Biochemist: How does a small protein grip a site made largely of β-strands, where backbone groups need hydrogen-bond partners and aromatic rings lie among charged side chains? That is the problem posed by dynein light chain from Paragonimus.

The target sequence is MVTVDIRHTEMEDEMKTAAVDAATHASENFTTEKEMAAYIKSQFDKKFKPVWHCVAGRDFGSYVTHHGGHIIYFYIDDRAFLLFKTG

The starting minibinder, 93 residues long, is GEYKLVAIYNIPLEDVGSPEVDRVVIIVDIEKDDEAWLLTFDVYLKSANGGSEGEKVRQEAVKLSPSLSEAEVVAFIESRKDSIVADIRRALQ

Predicted starting complex, target first:
């Protein structure tokens, strides 16, 4: 059982659910944050129109440009995920 | 499609009053249209010990002149962020 905490999003429910599901799968199946981010990006590029970017980690700041409606920043337990689209 | 900016600050706190809180996370949603820069600050406290639940402790919205450059807007954001962090440190004393 993991704890999900969404801190910022413009996504509709379907896309938000997809993001949480992808990150949950990634957390269960990969050990490095780069592998988790790559998986999530790949899933989103395939399921929704590219181009997506993902960052996973425990302590990071960011300054990003994103397409409106296409960003989510959330935690699964103590790990943060930032997922957003630019194209 | 329109494009927007988001800044995320992850700021460690020297914990003097509560072992449950060790950082502030500030999320700044930054929009610009012809009439203004529109900023929304969401402020959360975060635990060091692996718990993911944090409470939003502050939210504010600010409009700035559309004639400001992005650099000037960022300077405003940095100053406001410092003020928010100072307030939080004082409250946690």
């Amino acid at each position: 059982m993991v704890t999900v905490d969404i801190r910022h999003t413009e996504m509709e429910d379907e896309m938000k659910t997809a993001a949480v599901d992808a990150a949950t799968h990634a957390s269960e199946n990969f050990t490095t944050e780069k592998e988790m981010a790559a998986y999530i990006k790949s899933q989103f590029d395939k399921k929704f129109k590219p181009v997506w970017h993902c960052v996973a980690g425990r302590d990071f700041g960011s300054y990003v440009t994103h397409h409106g409606g296409h960003i989510i920043y959330f935690y699964i337990d103590d790990r943060a995920f930032l997922l957003f689209k630019t194209g | 499609g329109e494009y927007k900016l988001v800044a995320i600050y992850n700021i460690p706190l020297e914990d003097v009053g509560s072992p449950e809180v060790d950082r502030v996370v500030i999320i700044v949603d930054i929009e610009k249209d012809d009439e203004a820069w529109l900023l929304t600050f969401d402020v959360y406290l975060k635990s060091a010990n692996g718990g993911s639940e944090g409470e939003k402790v502050r939210q504010e919205a600010v409009k700035l002149s559309p004639s400001l450059s992005e650099a000037e807007v960022v300077a405003f954001i940095e100053s406001r962020k410092d003020s928010i962090v100072a307030d939080i440190r004082r409250a946690l004393q």

Structural biologist: Every structure and outcome here is a prediction, and no binding measurement is involved. The binder's first strand pairs with the target backbone at Ser62, Val64 and Hi66, with its second and third strands alongside. Each round makes substitutions in the parent, meaning the best binder so far.

Biochemist: Round one makes p.Leu5Asn and p.Lys46Phe. Binder Leu5 rests on target Tyr63 and Thr65, and Lys46 lies against target Tyr75, near the like-charged Arg7. How does the interaction change?

Structural biologist: It is predicted to be greatly diminished, and the parent stays. No reliable complex emerges. A polar amide may suit the tyrosine ring less than leucine does, but either substitution could be responsible.

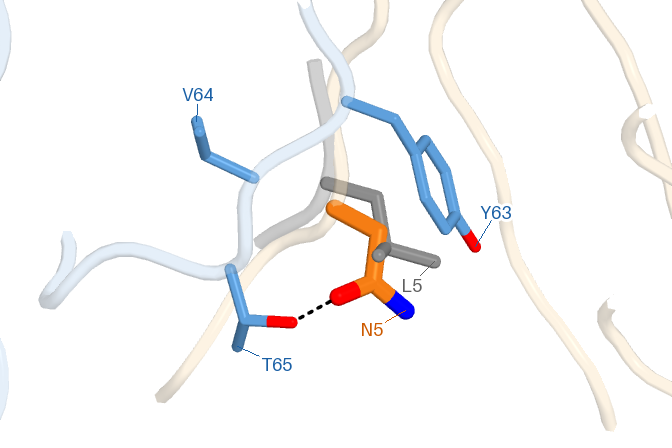
The p.Leu5Asn site with target Tyr63, Val64 and Thr65, showing the old side chain in gray, the new in orange and target residues in blue. Throughout, dashed lines are the polar contacts of just the one model drawn; a bond that most other predictions lack is treated as absent in the text.

Biochemist: Next come p.Ile8Val and p.Ser52Asp. Binder Ile8 bonds to the backbone of target Ser62 and touches Tyr73 and Leu82; Ser52 has no steady partner. Gain, loss or no change?

Structural biologist: A predicted loss. Valine keeps the backbone bond and target Tyr73 but misses Leu82, while Asp52 stays unengaged. Being a carbon shorter, valine probably underfills this hydrophobic spot.

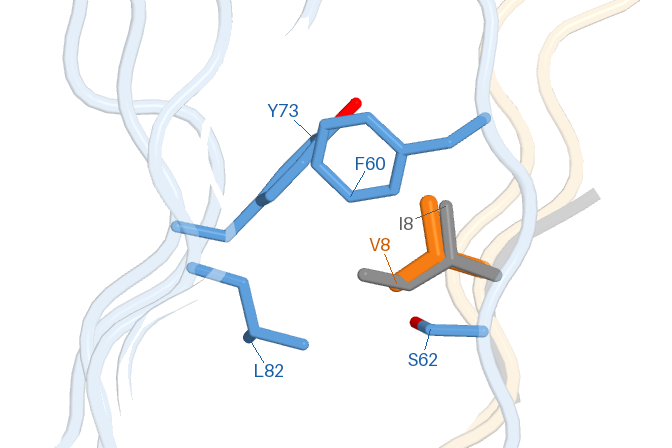
The p.Ile8Val site with target Phe60, Ser62, Tyr73 and Leu82.

Biochemist: Binder Tyr3 covers target Thr65, His66, His67 and Thr86, while Ile77 makes no lasting contact. True or false: p.Tyr3Asp with p.Ile77Val strengthens binding.

Structural biologist: False; predicted binding is essentially unchanged, so the parent stands. Asp3 retains only target Thr65, and binder Lys4 stops packing against target Glu10. The ring's broad coverage seems to contribute little.

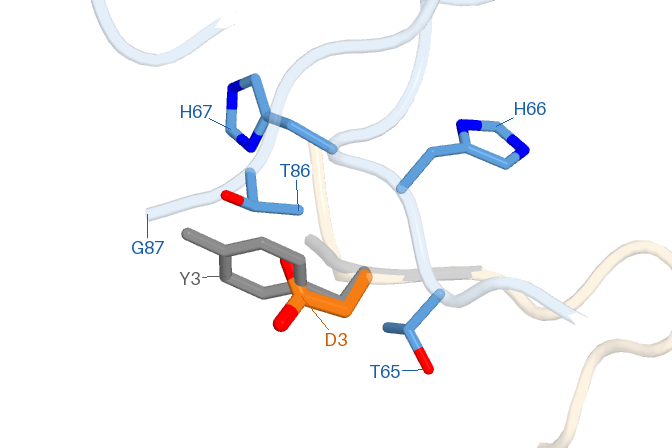
The p.Tyr3Asp site with target Thr65, His66, His67 and Thr86.

Biochemist: Binder Glu2 pairs with the backbone of target Gly68. Lys4 pairs with and leans on target His66, and forms a salt bridge to Glu10. Would you expect p.Glu2Arg with p.Lys4Gln to loosen the hold?

Structural biologist: Yes, it loosens in the model. Both backbone bonds survive, but neutral glutamine loses target Glu10. Position 2 also reverses its charge, so the loss cannot be pinned on that salt bridge.

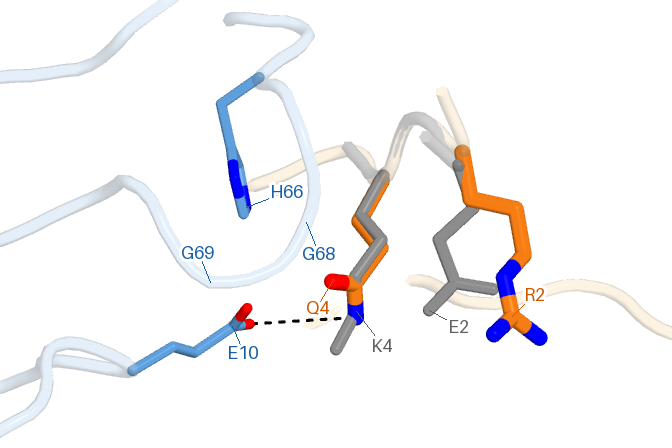
The p.Lys4Gln and p.Glu2Arg sites with target Glu10, His66 and Gly68.

Biochemist: Binder Arg23 forms a salt bridge with target Asp59, and Glu53 grazes target Asp5 and Arg7. Briefly: p.Arg23Trp with p.Glu53Val, and binding?

Structural biologist: They are predicted to impair it severely, leaving no dependable binding mode. Tryptophan cannot supply arginine's charge, a plausible cause, though the valine's share is unknown.

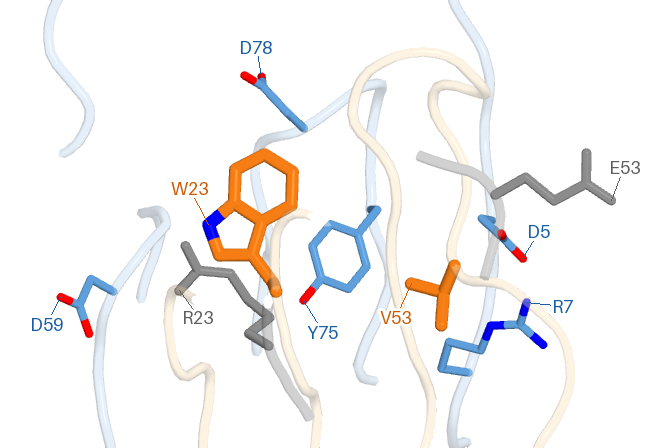
The p.Glu53Val and p.Arg23Trp sites with target Asp5, Arg7 and Asp59.

Biochemist: Now p.Leu5Ile and p.Asp33Thr. Binder Leu5 sits on target Tyr63 and Thr65; Asp33 has no regular contact. What happens to the interaction?

Structural biologist: It is predicted to be enhanced, and this becomes the parent. Ile5 touches the same residues and Thr33 touches nothing steadily, so contacts don't explain it. Both new residues are β-branched, which may stabilize their strands.

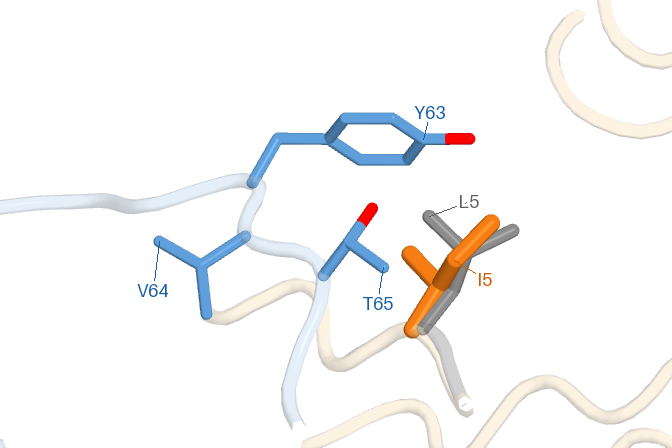
The p.Leu5Ile site with target Tyr63, Val64 and Thr65.

Biochemist: Binder Val6 pairs with target Val64 and nestles against His66 and Ile71. Glu70, on the binder's helix, hydrogen-bonds to target Tyr63. Gain, loss or no change from p.Val6Glu with p.Glu70Arg?

Structural biologist: A large predicted loss. Glu6 keeps the pairing and target Ile71 and bonds to His8, but leaves His66; Arg70 only brushes target Tyr63. Putting a charge beside isoleucine and losing the tyrosine's hydrogen bond could both be costly.

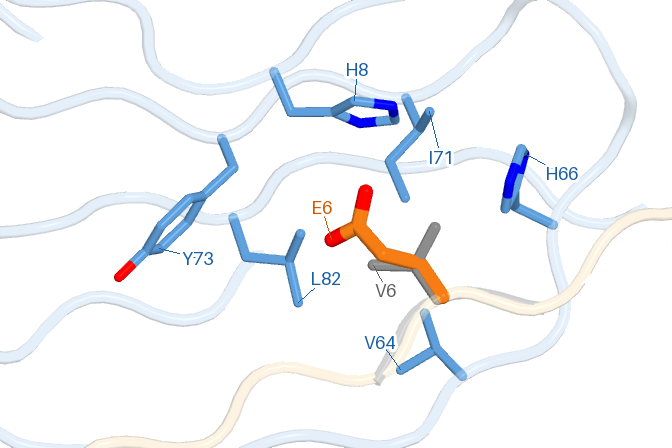
The p.Val6Glu site with target His8, Val64, His66 and Ile71.

Biochemist: Binder Lys4 and Arg23 form salt bridges to target Glu10 and Asp59, respectively. True or false: p.Lys4Tyr with p.Arg23His strengthens binding.

Structural biologist: False; predicted binding gets much weaker. Tyr4 lies on target His66 and Gly68, and His23 on target Arg7. Both bridges vanish, and new contacts elsewhere evidently don't compensate. Suspicion again falls on replacing Arg23.

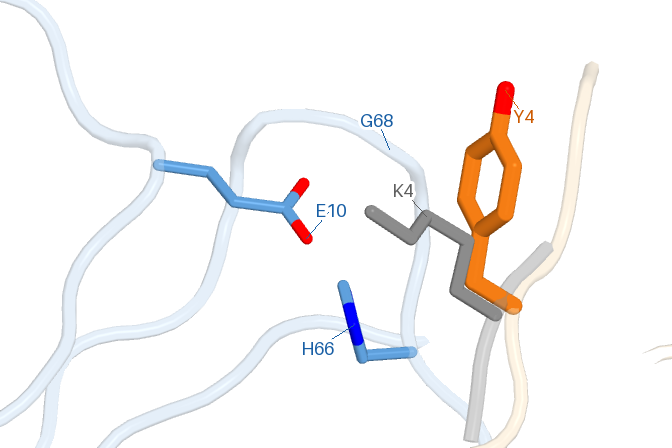
The p.Lys4Tyr site with target Glu10, His66 and Gly68.

Biochemist: Binder Gly1 skims target His67, and Ile27 contacts target Arg7, His8 and Tyr73. Would you expect p.Gly1Lys with p.Ile27Leu to loosen the hold?

Structural biologist: No, the modelled hold is about the same, and neither is kept. Leu27 gives up target Arg7 but retains His8 and Tyr73, while Lys1 hardly reaches target Gly87. Either hydrophobic isomer seems adequate at 27.

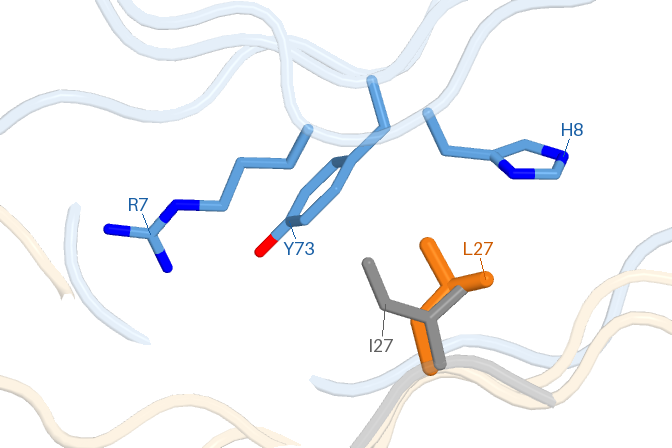
The p.Ile27Leu site with target Arg7, His8 and Tyr73.

Biochemist: Binder Ile8 fits against target Tyr73 and Leu82, and Glu70 bonds to target Tyr63. Briefly: p.Ile8Phe with p.Glu70Asp?

Structural biologist: They sharply impair predicted binding. Phe8 adds target His8 and Ile71, but binder Ile27 loses target Tyr73 and binder Asp29 loses target His8, suggesting that the ring crowds its neighbors. The shorter Asp70 also lets go of target Tyr63, so the blame may be shared.

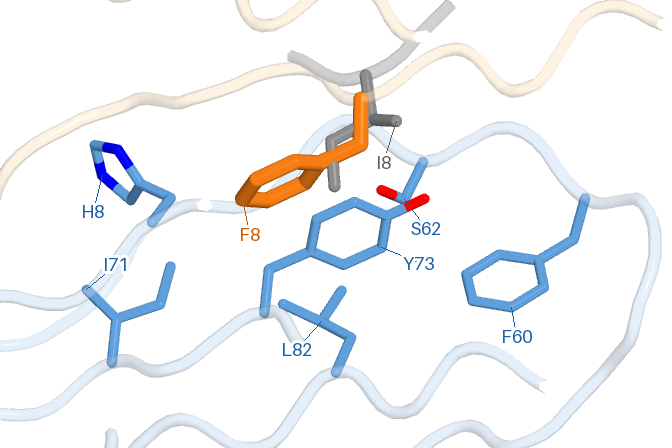
The p.Ile8Phe site with target His8, Ile71, Tyr73 and Leu82.

Biochemist: How do p.Glu2Tyr and p.Glu70Met alter the interaction, given binder Glu2's backbone bond to target Gly68 and Glu70's bond to target Tyr63?

Structural biologist: It is greatly diminished in the prediction. Tyr2 keeps its bond and settles on target Gly68, but Met70 scarcely meets target Tyr63. Arginine, aspartate and methionine at 70 all lose that hydrogen bond and all accompany large losses, which suggests it matters, although none comes alone.

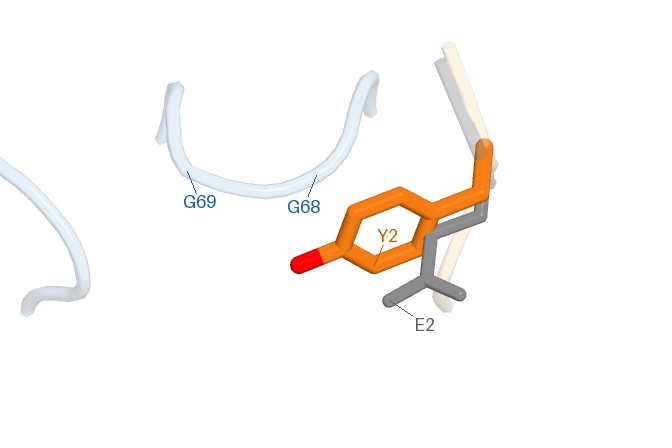
The p.Glu2Tyr site with target Gly68 and Gly69.

Biochemist: This round combines p.Tyr3Trp, p.Asn10Gln, p.Asp29His and p.Glu53Gln. Binder Tyr3 spans target Thr65 to His67 and bonds to Gly87; Asn10 touches target Asp59. Binder Asp29 rests on target His8 near Glu10, and Glu53 sits near target Asp5, both facing like charges. Gain, loss or no change?

Structural biologist: No real predicted change, so the parent remains. Trp3 spreads onto target Thr86, Gln10 bonds to target Phe60, His29 to target Glu10, and Gln53 reaches target Arg7 and Tyr75. Binder Ile27 and Lys46 lose packing, which may offset these additions.

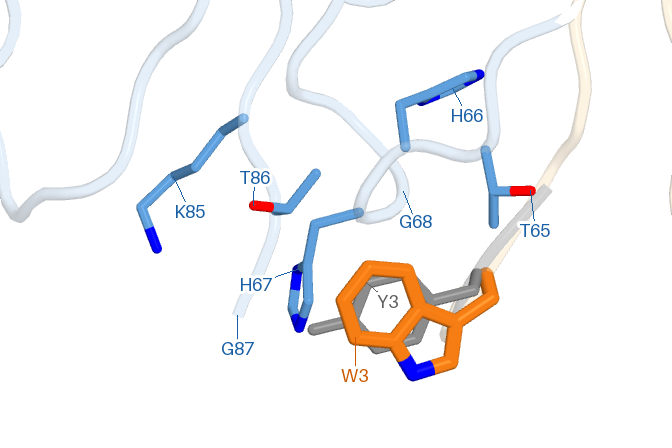
The p.Tyr3Trp site with target Thr65, His66, His67, Thr86 and Gly87.

Biochemist: Binder Glu2 pairs with target Gly68, and Val25 makes only glancing contact with target Arg7, Tyr73 and Tyr75. True or false: p.Glu2Lys with p.Val25His strengthens binding.

Structural biologist: False; predicted binding gets weaker. Lys2 keeps the pairing, and His25 hydrogen-bonds to target Arg7 and Tyr75, so the contacts don't account for it. Histidine may fit awkwardly, or reversing the charge at 2 may hurt.

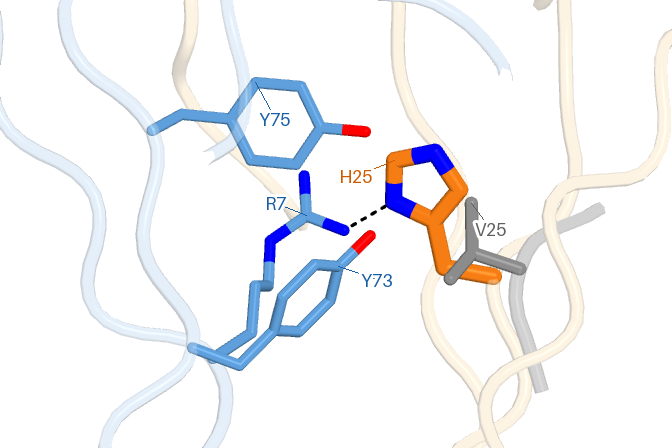
The p.Val25His site with target Arg7, Tyr73 and Tyr75.

Biochemist: Would you expect p.Gly1Arg with p.Ile8Val to loosen the hold? Binder Gly1 is just within reach of target His67, and Ile8 touches target Tyr73 and Leu82.

Structural biologist: Yes, it is expected to loosen. Arg1 stays marginal, and Val8 again misses target Leu82. The same result with a different companion strengthens the inference that valine is too short.

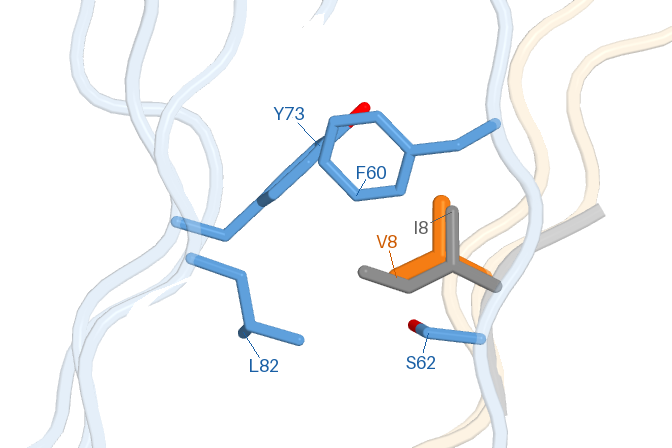
The p.Ile8Val site with target Ser62, Tyr73 and Leu82.

Biochemist: Consider p.Glu2Lys, p.Lys4His, p.Arg23Leu and p.Glu53Ser. Binder Glu2 pairs with target Gly68, Lys4 and Arg23 bridge to target Glu10 and Asp59, and Glu53 neighbors target Asp5. Briefly, the effect on binding?

Structural biologist: They impair it badly in the prediction, which yields no trustworthy arrangement. The causes can't be separated, but every replacement of binder Arg23 coincides with a large loss.

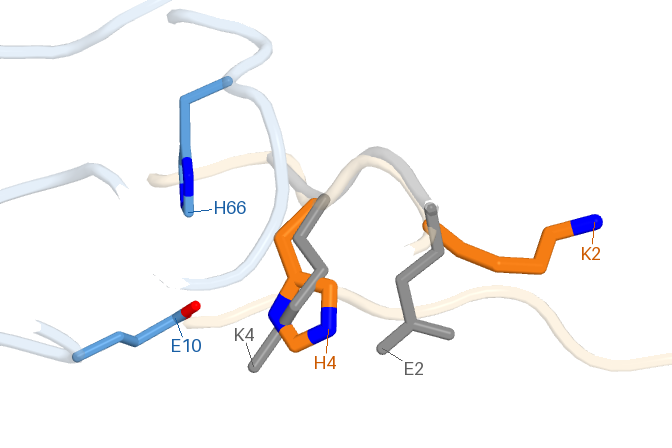
The p.Lys4His and p.Glu2Lys sites with target Glu10 and His66.

Biochemist: Next are p.Lys4Gly and p.Glu53Ile. Binder Lys4 engages target Glu10 and His66, and Glu53 faces the like charge of target Asp5. How is the interaction altered?

Structural biologist: It is predicted to be enhanced, giving a new parent. Gly4 keeps only its backbone bond to target His66, so the Glu10 salt bridge is dispensable here. Ile53 lies on target Arg7 and Tyr75, bonding to Arg7 through its backbone, and binder Lys46 shifts to target Arg58 and Asp59. Trading repulsion for packing may help, though neither substitution is isolated.

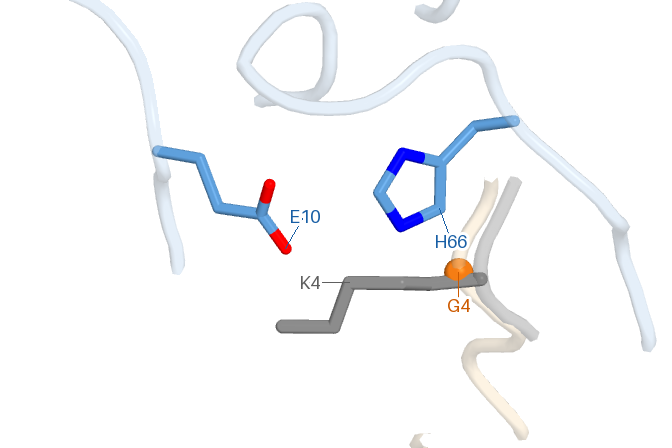
The p.Lys4Gly site with target Glu10 and His66.

Biochemist: Take p.Pro12Ser, p.Val25Asp, p.Glu35Asp and p.Lys46Ser. Binder Pro12 and Glu35 lack steady contacts, Val25 grazes target Tyr73, and Lys46 bonds to target Arg58 and Asp59. Gain, loss or no change?

Structural biologist: A large predicted gain, and all are kept. Asp25 forms a salt bridge with target Arg7 and hydrogen-bonds to Tyr73 and Tyr75. Ser46 and Ser12 make only faint contact and Asp35 nothing steady, while binder Asn10 extends the backbone pairing to target Phe60. A compact carboxylate complements an arginine and tyrosine hydroxyls as histidine cannot, making Asp25 a likely, though unproven, contributor.

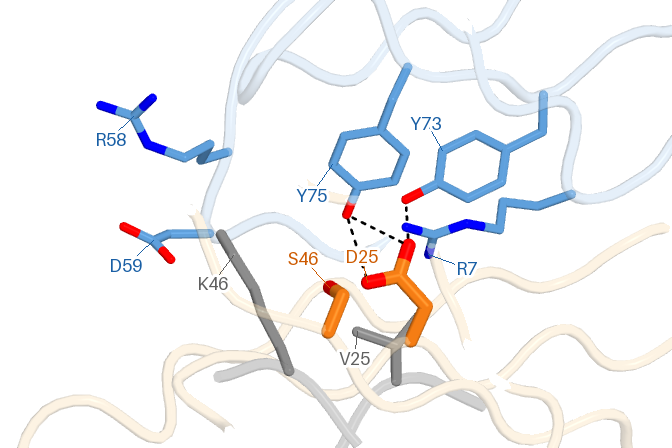
The p.Val25Asp and p.Lys46Ser sites with target Arg7, Arg58, Asp59, Tyr73 and Tyr75.

Biochemist: Which design comes out best overall?

Structural biologist: That one, predicted to bind far better than the start, with a confidently modelled interface. It carries p.Lys4Gly, p.Leu5Ile, p.Pro12Ser, p.Val25Asp, p.Asp33Thr, p.Glu35Asp, p.Lys46Ser and p.Glu53Ile.

Its sequence is GEYGIVAIYNISLEDVGSPEVDRVDIIVDIEKTDDAWLLTFDVYLSSANGGSIGEKVRQEAVKLSPSLSEAEVVAFIESRKDSIVADIRRALQ

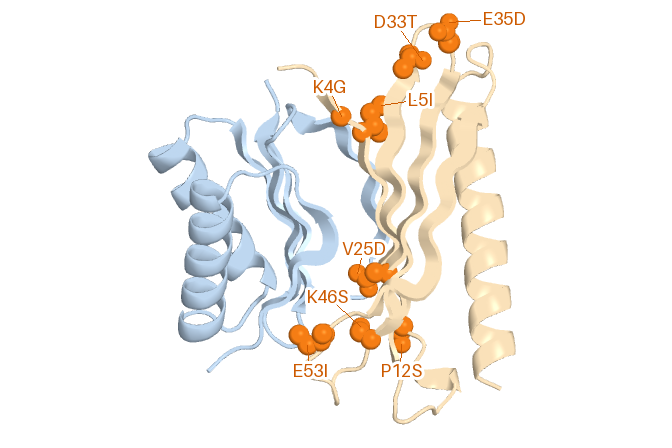
The final complex, with the target pale blue, the binder pale orange and side chains that differ from the start as orange spheres.

Biochemist: So what does this target want from a binder?

Structural biologist: The predictions favor a strand whose positions 2, 4, 6, 8 and 10 pair with the target backbone from Gly68 to Phe60. Along it they favor hydrophobic, β-branched side chains: binder Ile5 on target Tyr63, Val6 on target Ile71, and Ile8 on target Tyr73 and Leu82. Binder position 27 takes isoleucine or leucine, while position 3 seems permissive.

Around that core they favor matched polar groups: binder Arg23 for target Asp59, Asp25 for target Arg7, Tyr73 and Tyr75, and Glu70 for target Tyr63. With the caution that substitutions always come in groups, they argue against shrinking or enlarging binder Ile8, putting a charge at 6, making 5 polar, and replacing Glu2, Arg23 or Glu70.